# Mutating a minibinder against a Gemmatimonadota lipoprotein

The target is a lipoprotein from unclassified Gemmatimonadota.

Target sequence: MRTTFALPATAALLLLAACTDHTASSIAGPRAPSEVALAANSNSNSGFAIHPNGFGQDSYAAWKAHEGLPDSRGNADMALYFQKMTTTETFAAGVAKVTGLEGQPLSALVGLSWEHRTDGWCGAGAPRWDVIVSDESGDRGVIFLGCAAAVHTPGSAANWIRDSYPAGTPIASLPATGFTADFNPSDALTISELLIVFDEGTDIPLNPGFVFLDNITINGHVFTGPGDNGSN

Starting binder sequence: TTVFIAEDDDKIVKRLYFNDDGTVTVELIFPVATLTPTIIDDDTIVLTAGDFSLRVTFEDDGNITAEFFLSGETTPIETGRFLRRAR

Here is the predicted structure of the unmutated complex.
């Protein structure tokens, strides 16, 4: 443990820490920008996209064929894969950025969930949602939503589990932790970024260093593969 | 607090917060790090955590450039320009 999040190793810890016991639009084939997508894919609510990336040693996120669940559209079995094949303290992570929510009130974020494959990790800090928020002055904070603390229900298949927020308290009512003391959590908060982060490493007992996610759901919009714009 | 915001929003380093107590908070893609700067010269500081560092250069126009290094690396994995937030 080092700084507030003991940087890479404690990205999940920060505010939280002793043991993690909470006691397991894709770019591929984008539509042309000038294609005036029919109103169904307008930029307001159906413009969400998931952009897998990541940084550092042996760590990334990417869509993987033949690893996921069949979807209602009959697509290939795509899953969003995250890996961190290093120690937790190594500054590295699998990351996916969700676009399309920027500038919306935090109160508009009413549901976040995914299904995880049970051969992967579901820990207190990874995989997790990071909800980056701004106060009325433009100062920022974060709400961390970890896999282990989510509500767990059976997934679409026996080897998948659905992890859902809210887990009781509405997401917009959870305390946001300011990046600096200037952040005012009592302001009307807006969403600045939404991320999925996987930054717990293979040094953690039973963590294989990866997870597969599917049926990623944001306000009822479901994402199953690259290029998906989150149909209901 | 004086805030510098990454000009390119695809960068790993999102913002630098120069706090009133002389520390610098580095906003990354997940938690932040609050670091005490090491002054190199009149326009350059280094921020060092256990497993990364930033070399920050203050530009004549009031903005900054930062080079992001993973621990033990001499080539930055990212270089970015950061614009001072008007308040």
């Amino acid at each position: 443990m080092r700084t507030t999040f003991a940087l890479p190793a404690t990205a999940a810890l920060l505010l939280l820490a002793a043991c993690t016991d909470h006691t397991a639009s894709s770019i591929a084939g984008p539509r042309a920008p000038s294609e005036v997508a029919l109103a169904a894919n307008s930029n307001s609510n159906s413009g969400f996209a998931i952009h897998p990336n990541g940084f550092g040693q042996d760590s990334y996120a990417a869509w993987k064929a033949h690893e996921g669940l069949p979807d209602s559209r009959g697509n290939a079995d795509m899953a969003l894969y995250f890996q961190k094949m290093t120690t937790t303290e190594t500054f590295a992570a699998g990351v996916a950025k969700v676009t399309g929510l920027e500038g919306q009130p935090l109160s508009a974020l009413v549901g976040l969930s995914w299904e995880h494959r049970t051969d992967g990790w579901c820990g207190a800090g990874a995989p997790r949602w990071d909800v980056i928020v701004s106060d009325e002055s433009g100062d920022r904070g974060v709400i961390f939503l970890g896999c282990a603390a989510a509500v767990h229900t059976p997934g679409s298949a026996a080897n998948w589990i659905r992890d859902s927020y809210p887990a009781g308290t509405p997401i917009a009512s959870l305390p946001a932790t300011g990046f600096t003391a200037d952040f005012n959590p009592s302001d009307a908060l807006t969403i600045s970024e939404l991320l999925i982060v996987f930054d717990e490493g293979t040094d953690i007992p039973l963590n294989p260093g990866f997870v597969f996610l599917d049926n990623i759901t944001i306000n009822g919009h479901v994402f199953t593969g690259p290029g998906d714009n989150g149909s209901n | 607090t004086t805030v510098f915001i990454a000009e390119d929003d695809d960068k790993i380093v999102k913002r630098l917060y120069f706090n009133d107590d002389g520390t610098v908070t580095v906003e990354l893609i997940f938690p932040v790090a609050t670091l005490t700067p090491t002054i190199i010269d009149d326009d350059t500081i280094v921020l060092t955590a256990g497993d990364f560092s930033l070399r920050v250069t203050f530009e004549d126009d009031g903005n900054i450039t930062a080079e992001f290094f993973l621990s033990g690396e001499t080539t930055p994995i990212e270089t970015g320009r950061f614009l001072r937030r008007a308040r």

All structures and outcomes here come from comparing computed predictions, and none has been measured.

## Design 1: Y17->F

The starting binder is the first template, the design against which a mutation is judged. Its Y17, on strand 2, rests against target T180. If Y17->F is introduced, the predicted verdict for binding is severe impairment.

The variant cannot be placed reliably on the target, so the contacts of F17 are unknown. Phenylalanine keeps the ring and lacks only the hydroxyl, which suggests that this group matters, although the contact with T180 does not show why. Y17 stays.

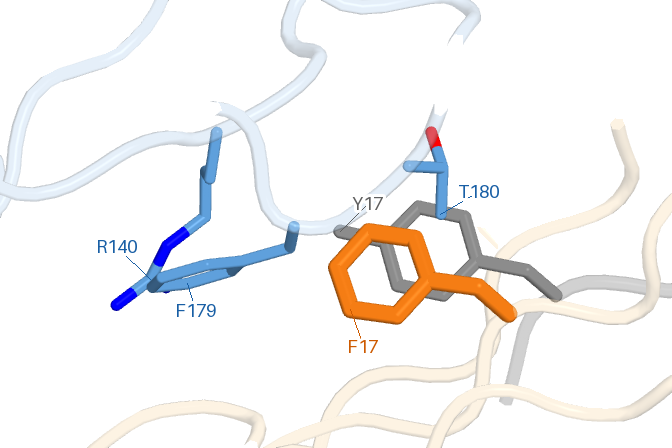
Y17->F is shown with the old side chain in gray, the new one in orange, and target R140, F179 and T180 in blue. These views use one predicted model apiece and draw its polar contacts as dashes; a bond that most other predictions lack is treated as absent in the text.

## Design 2: E27->N

Binder E27, on strand 3, forms a salt bridge with target R140 and lies against target F179. Compared with the template, E27->N produces much looser predicted binding.

No dependable arrangement of the complex emerges. Asparagine is polar but neutral, and shorter than glutamate, so it probably gives up both the attraction to the arginine and some reach toward the aromatic ring. The template is unchanged.

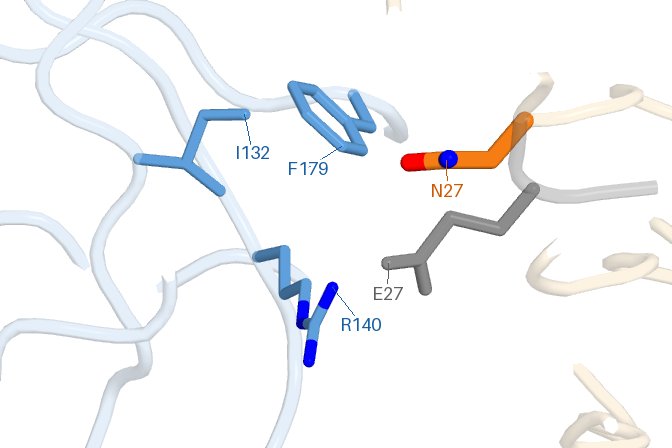
E27->N is shown with target I132, R140 and F179.

## Design 3: E27->I

This mutation puts a branched hydrocarbon in place of the same glutamate, next to target R140 and F179. The E27->I variant is predicted to engage the target far less strongly than the template does.

Its position on the target is again uncertain. Isoleucine might in principle suit F179, but it offers nothing to the charge of R140, and added hydrophobicity seems a poor exchange for the salt bridge. E27 is retained.

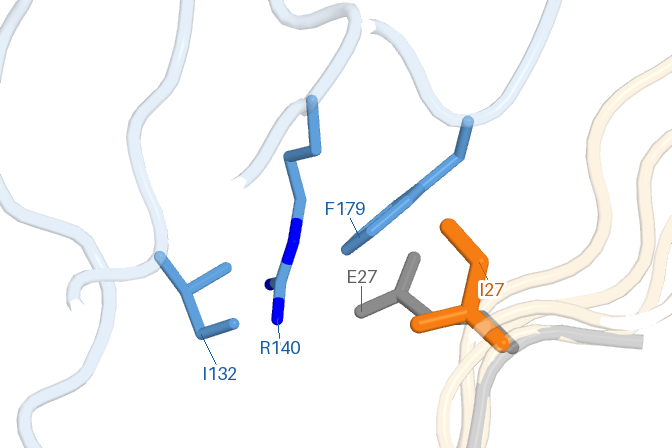
E27->I is laid onto the template's pose, with target I132, R140 and F179.

## Design 4: L28->V

Binder L28, on strand 3, sits against the ring of target F91. If L28->V is tested, it is expected to come out behind the template.

The prediction settles on no trustworthy binding mode. Valine is shorter than leucine and branches closer to the backbone, so it may fail to present the same surface to F91, even though it generally suits a strand. The leucine is kept.

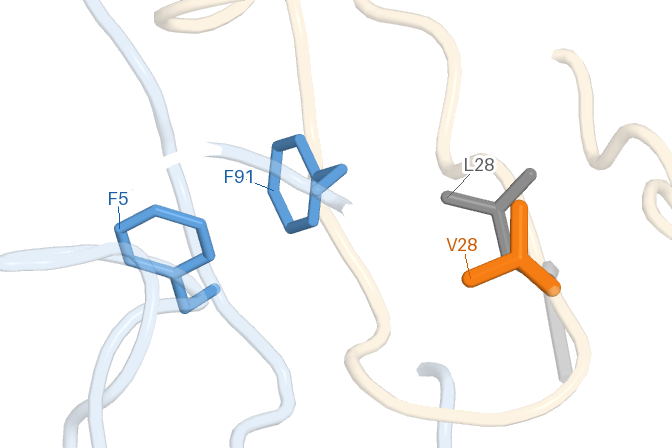
L28->V is shown with target F5 and F91.

## Design 5: R87->E

R87, the binder's C-terminal residue, lies in a loop and has no lasting contact with the target. If the charge reversal R87->E is introduced, the computed verdict is essentially no change.

The binder shifts on the target, but E87 also finds no steady partner. A charge outside the interface plausibly has little influence, whatever its sign. With nothing gained, the template keeps R87.

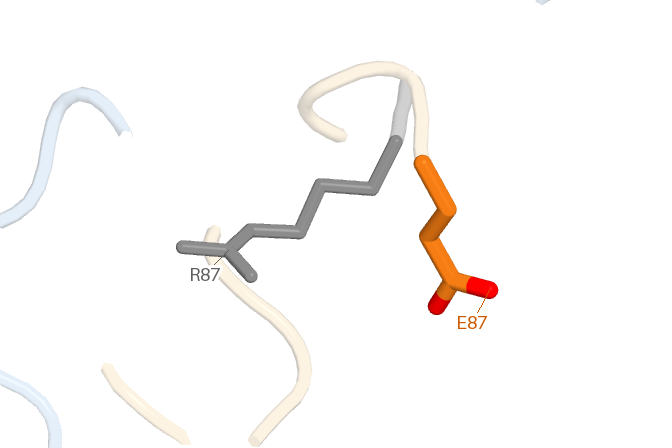
R87->E is shown with the old binder laid onto the new pose and no target residue near enough to draw.

## Design 6: L28->I

Here binder L28, which leans on target F91, is exchanged for its isomer. Compared with the template, L28->I produces looser predicted binding.

I28 still meets F91, while the binder repositions and its F58 gains a contact with target L16. Isoleucine matches leucine in size but shares valine's branch at the beta carbon. Since both replacements fall behind, side-chain shape probably matters here beyond hydrophobicity alone. L28 remains.

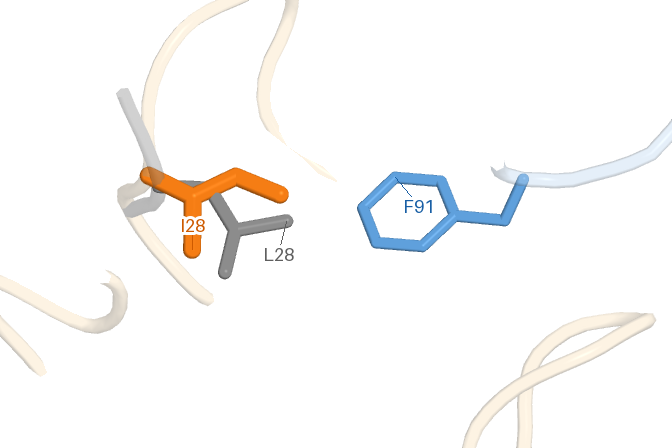
L28->I is shown beside target F91, with the old binder laid onto the new pose.

## Design 7: F30->L

From a binder loop, F30 reaches a hydrophobic patch made of target F55, F91 and V197. The F30->L variant is predicted to engage the target less strongly than the template does.

In the shifted complex, L30 touches F55 but has lost F91 and V197. A broad, flat ring apparently spans this patch in a way that the smaller aliphatic side chain cannot. The template keeps F30.

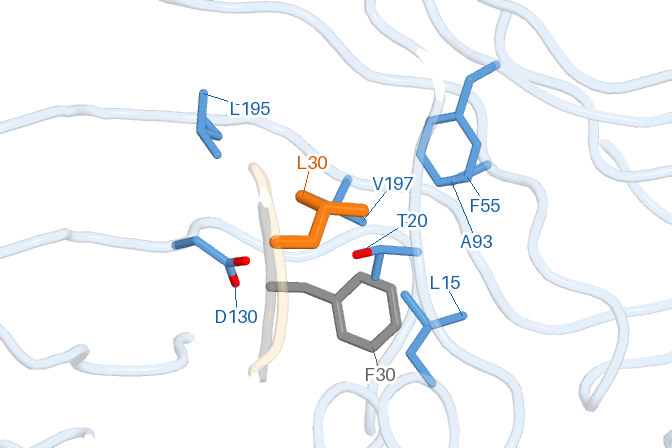
F30->L is shown with target L15, T20, F55, A93, D130, L195 and V197.

## Design 8: E27->D

This mutation shortens binder E27, the partner of target R140 and F179, by a methylene group while preserving its charge. If E27->D is tested, it is expected to trail the template.

The complex is too uncertain for contacts to be assigned. The setback is smaller than with asparagine or isoleucine, which suggests that the negative charge is useful in itself and that glutamate's length is needed to place it well. The mutation is dropped.

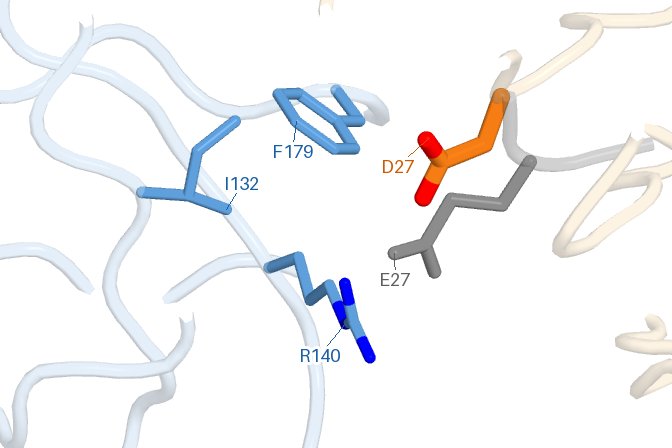
E27->D is shown with target I132, R140 and F179.

## Design 9: E27->W

A large aromatic side chain now replaces the binder glutamate beside target R140 and F179. If E27->W is introduced, the predicted verdict is a large impairment.

No reliable docking is found. Tryptophan can stack with both arginine and phenylalanine, but there is no sign that it does so here. Loss of the charge, shared with the other neutral replacements, is the simplest explanation, and bulk may add to it. E27 stays.

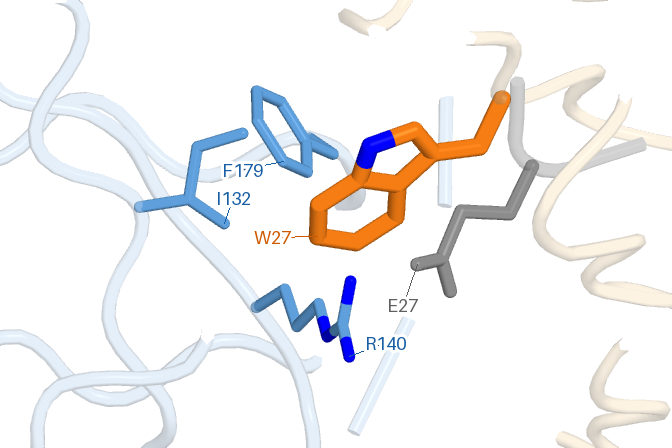
E27->W is shown with target I132, R140 and F179.

## Design 10: P31->G

Binder P31, on strand 4, only grazes target R128 and F144. Compared with the template, P31->G produces tighter predicted binding.

G31 has no persistent contact of its own, the binder moves, and binder I29 parts from target V95. These contacts do not explain the gain. One possibility is that replacing rigid proline with flexible glycine lets the backbone next to binder F30 settle more favorably. This design becomes the template.

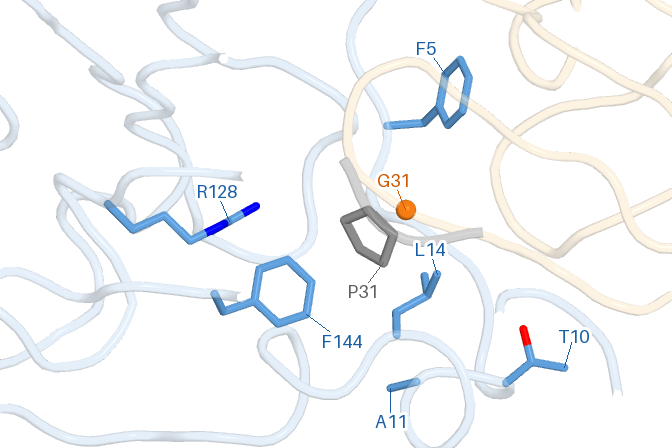
P31->G is shown with target F5, T10, A11, L14, R128 and F144.

## Design 11: L70->F

Binder L70, on strand 8, touches target F91 in the starting complex but has no steady partner in the present template. The L70->F variant is predicted to engage the target more strongly than the template does.

The binder adjusts its position, and F70 lies against target F55 and G56. The larger ring probably bridges a gap that leucine leaves, meeting an aromatic neighbor and the accessible backbone of a glycine. F70 is carried forward along with G31.

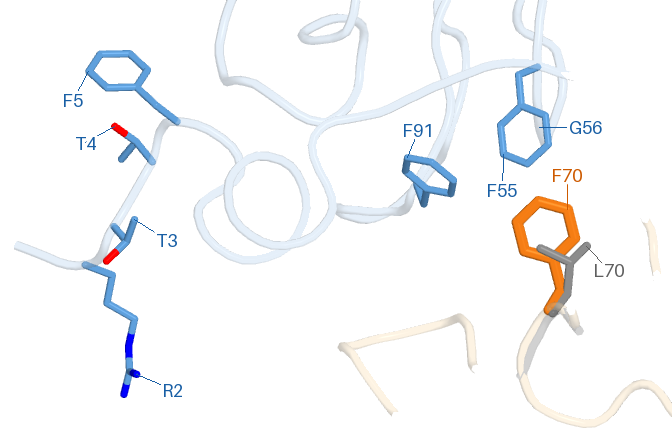
L70->F is shown with target R2, T3, T4, F5, F55, G56 and F91.

## Design 12: A33->S

Binder A33, on strand 4, makes no consistent contact with the target. If A33->S is tested, it is expected to come out about level with the template.

The pose changes, and S33 just brushes target L15. A leucine side chain offers no hydrogen bond to the added hydroxyl, and so marginal a contact probably neither earns nor costs much. The alanine is retained.

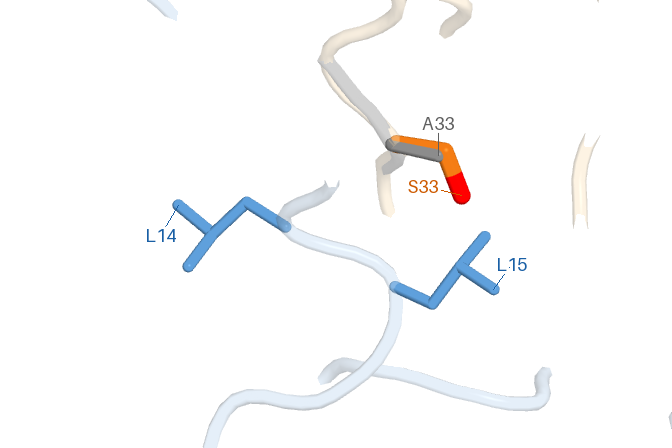
A33->S is shown near target L14 and L15, with the old binder laid onto the new pose.

## Design 13: I12->V

In the template, binder loop residue I12 is in contact with target F55 and F91. If I12->V is introduced, the predicted verdict for binding is improvement.

V12 keeps F55 and gives up F91 as the binder resettles. A lost contact does not by itself account for a gain, but the smaller side chain may let neighboring binder residues fit better around these target rings. V12 joins G31 and F70 in the template.

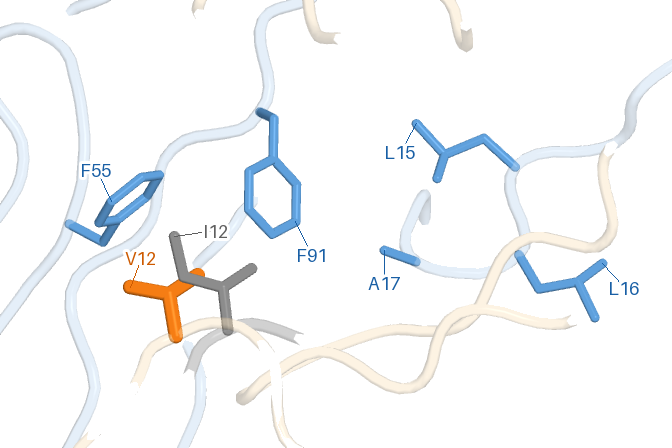
I12->V is shown with target L15, L16, A17, F55 and F91.

## Design 14: V12->F

The binder's new V12, resting on target F55, is enlarged to an aromatic residue. Compared with the template, V12->F produces looser binding in the prediction.

F12 still contacts F55 but finds no further partner, and binder K14 now lies near the like charge of target K97. That repulsion may contribute. With valine ahead of both isoleucine and phenylalanine, the position seems to suit a compact side chain, and V12 stays.

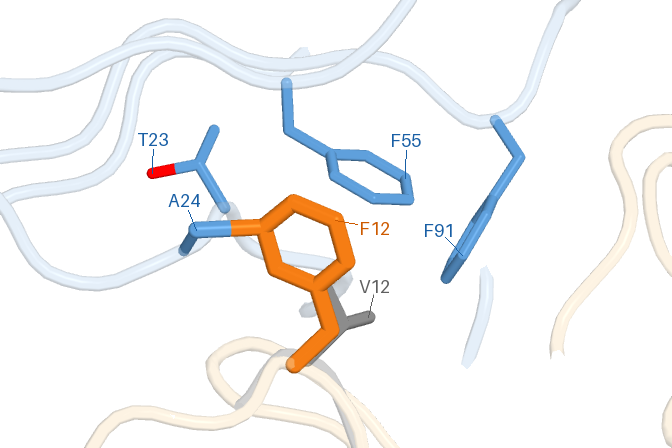
V12->F is shown with target T23, A24, F55 and F91.

## Design 15: V13->F

The next residue in the binder loop, V13, has no stable contact with the target. The V13->F variant is predicted to engage the target much less strongly than the template does.

F13 makes only glancing contact with target F91. The binder is displaced, so that its I29 regains target V95 while its F30 loses target A92. The added bulk probably disturbs the fit around the hydrophobic patch while supplying little packing of its own. V13 is kept.

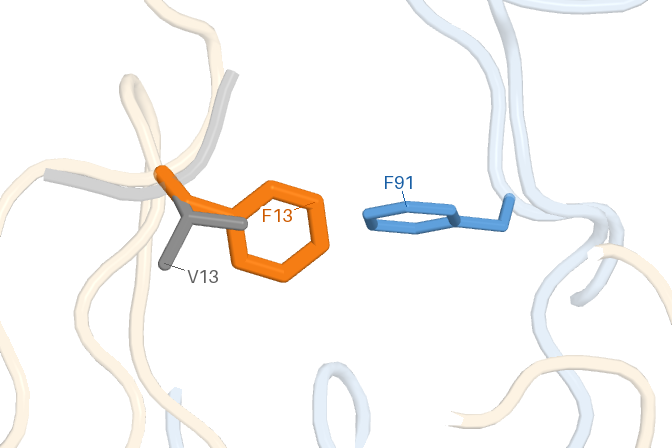
V13->F is shown beside target F91, with the old binder laid onto the new pose.

## Design 16: V32->L

Binder V32, on strand 4, nestles against target F179. If V32->L is tested, it is expected to come out far behind the template.

L32 still meets F179, and its backbone forms hydrogen bonds with the backbone of target L15 and A17. However, the binder shifts and its T25 separates from target T180. The longer side chain may pry this part of the interface apart, a cost that the new hydrogen bonds apparently do not repay. The template keeps V32.

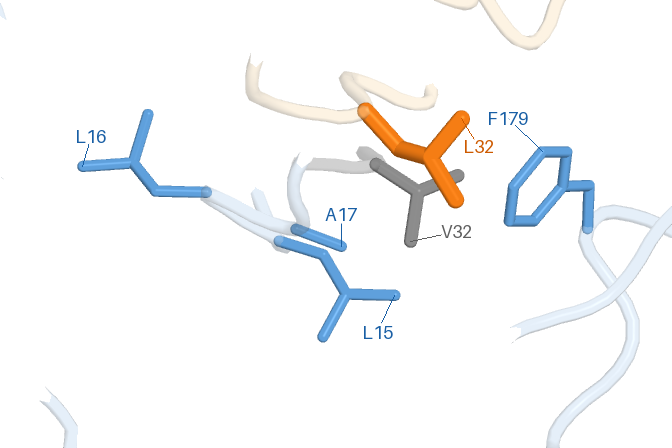
V32->L is shown with target L15, L16, A17 and F179.

## Design 17: E27->L

In the current template, binder E27 lies along target R140 and F179 and retains its salt bridge to the arginine. If E27->L is introduced, the computed verdict for binding is heavy impairment.

L27 holds on to F179 but loses R140. In the altered pose, binder F70 reaches target F91 and binder R87 forms a salt bridge with target D139, yet these do not compensate. As with the earlier neutral replacements, the missing charge opposite R140 is the likely cause. E27 remains.

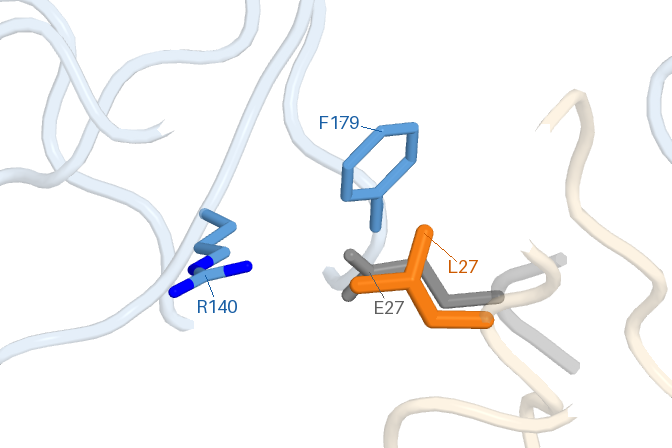
E27->L is shown with target R140 and F179.

## Design 18: F70->K

Binder F70, on strand 8, lies against target F55. Compared with the template, F70->K produces far looser predicted binding.

K70 leaves F55 and merely skims target Q57, while the binder moves and its F30 loses target A92. A flexible, charged chain seems unable to replace the ring's packing, in keeping with the advantage of phenylalanine over leucine here. The mutation is not adopted.

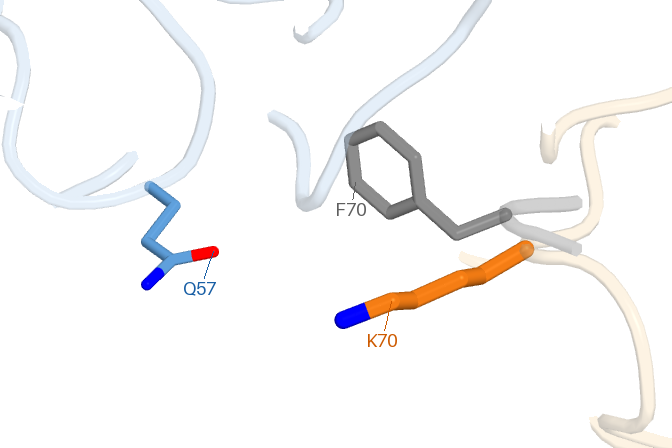
F70->K is shown near target Q57, with the old binder laid onto the new pose.

## The resulting binder

The best design overall is design 13, which carries I12->V + P31->G + L70->F. It is predicted to bind far better than the starting binder, and its interface is modelled with confidence.

Final binder sequence: TTVFIAEDDDKVVKRLYFNDDGTVTVELIFGVATLTPTIIDDDTIVLTAGDFSLRVTFEDDGNITAEFFFSGETTPIETGRFLRRAR

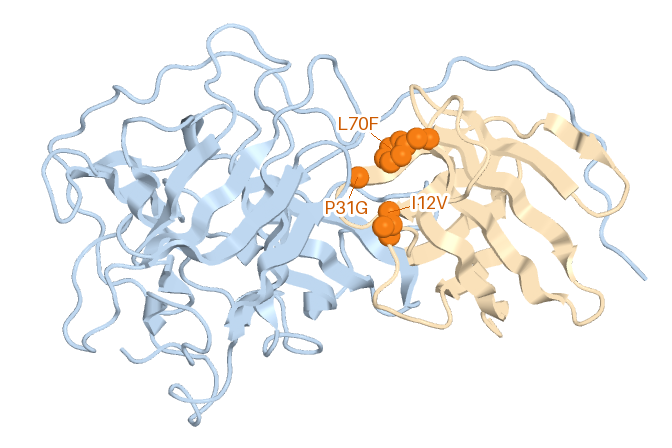
The whole final complex is shown with the target in pale blue, the binder in pale orange, and the side chains that differ from the start as orange spheres.

## What this target wants from a binder

The predictions favor closely fitted hydrophobic side chains around target F55 and F91. Among the residues compared, that means phenylalanine at binder positions 30 and 70, leucine at 28 and the compact valine at 12. Binder F30 is central, also reaching target A92, A93, V95, V197 and D199 in the final model. Binder F52, F68 and I77 line the same patch, although no mutation probes their contribution.

Around target R140, F179 and T180, the predictions favor glutamate at binder position 27, apparently for both charge and reach, together with valine at 32 and tyrosine at 17. Glycine is preferred to proline at binder position 31, perhaps for backbone freedom.

The changes to avoid in the binder, by the same predictions, are neutral or shorter side chains at 27, beta-branching at 28, loss of the hydroxyl at 17, loss of the ring at 30 or 70, and extra bulk at 12, 13 or 32. Serine at 33 and glutamate at 87 are tolerated but bring no predicted benefit.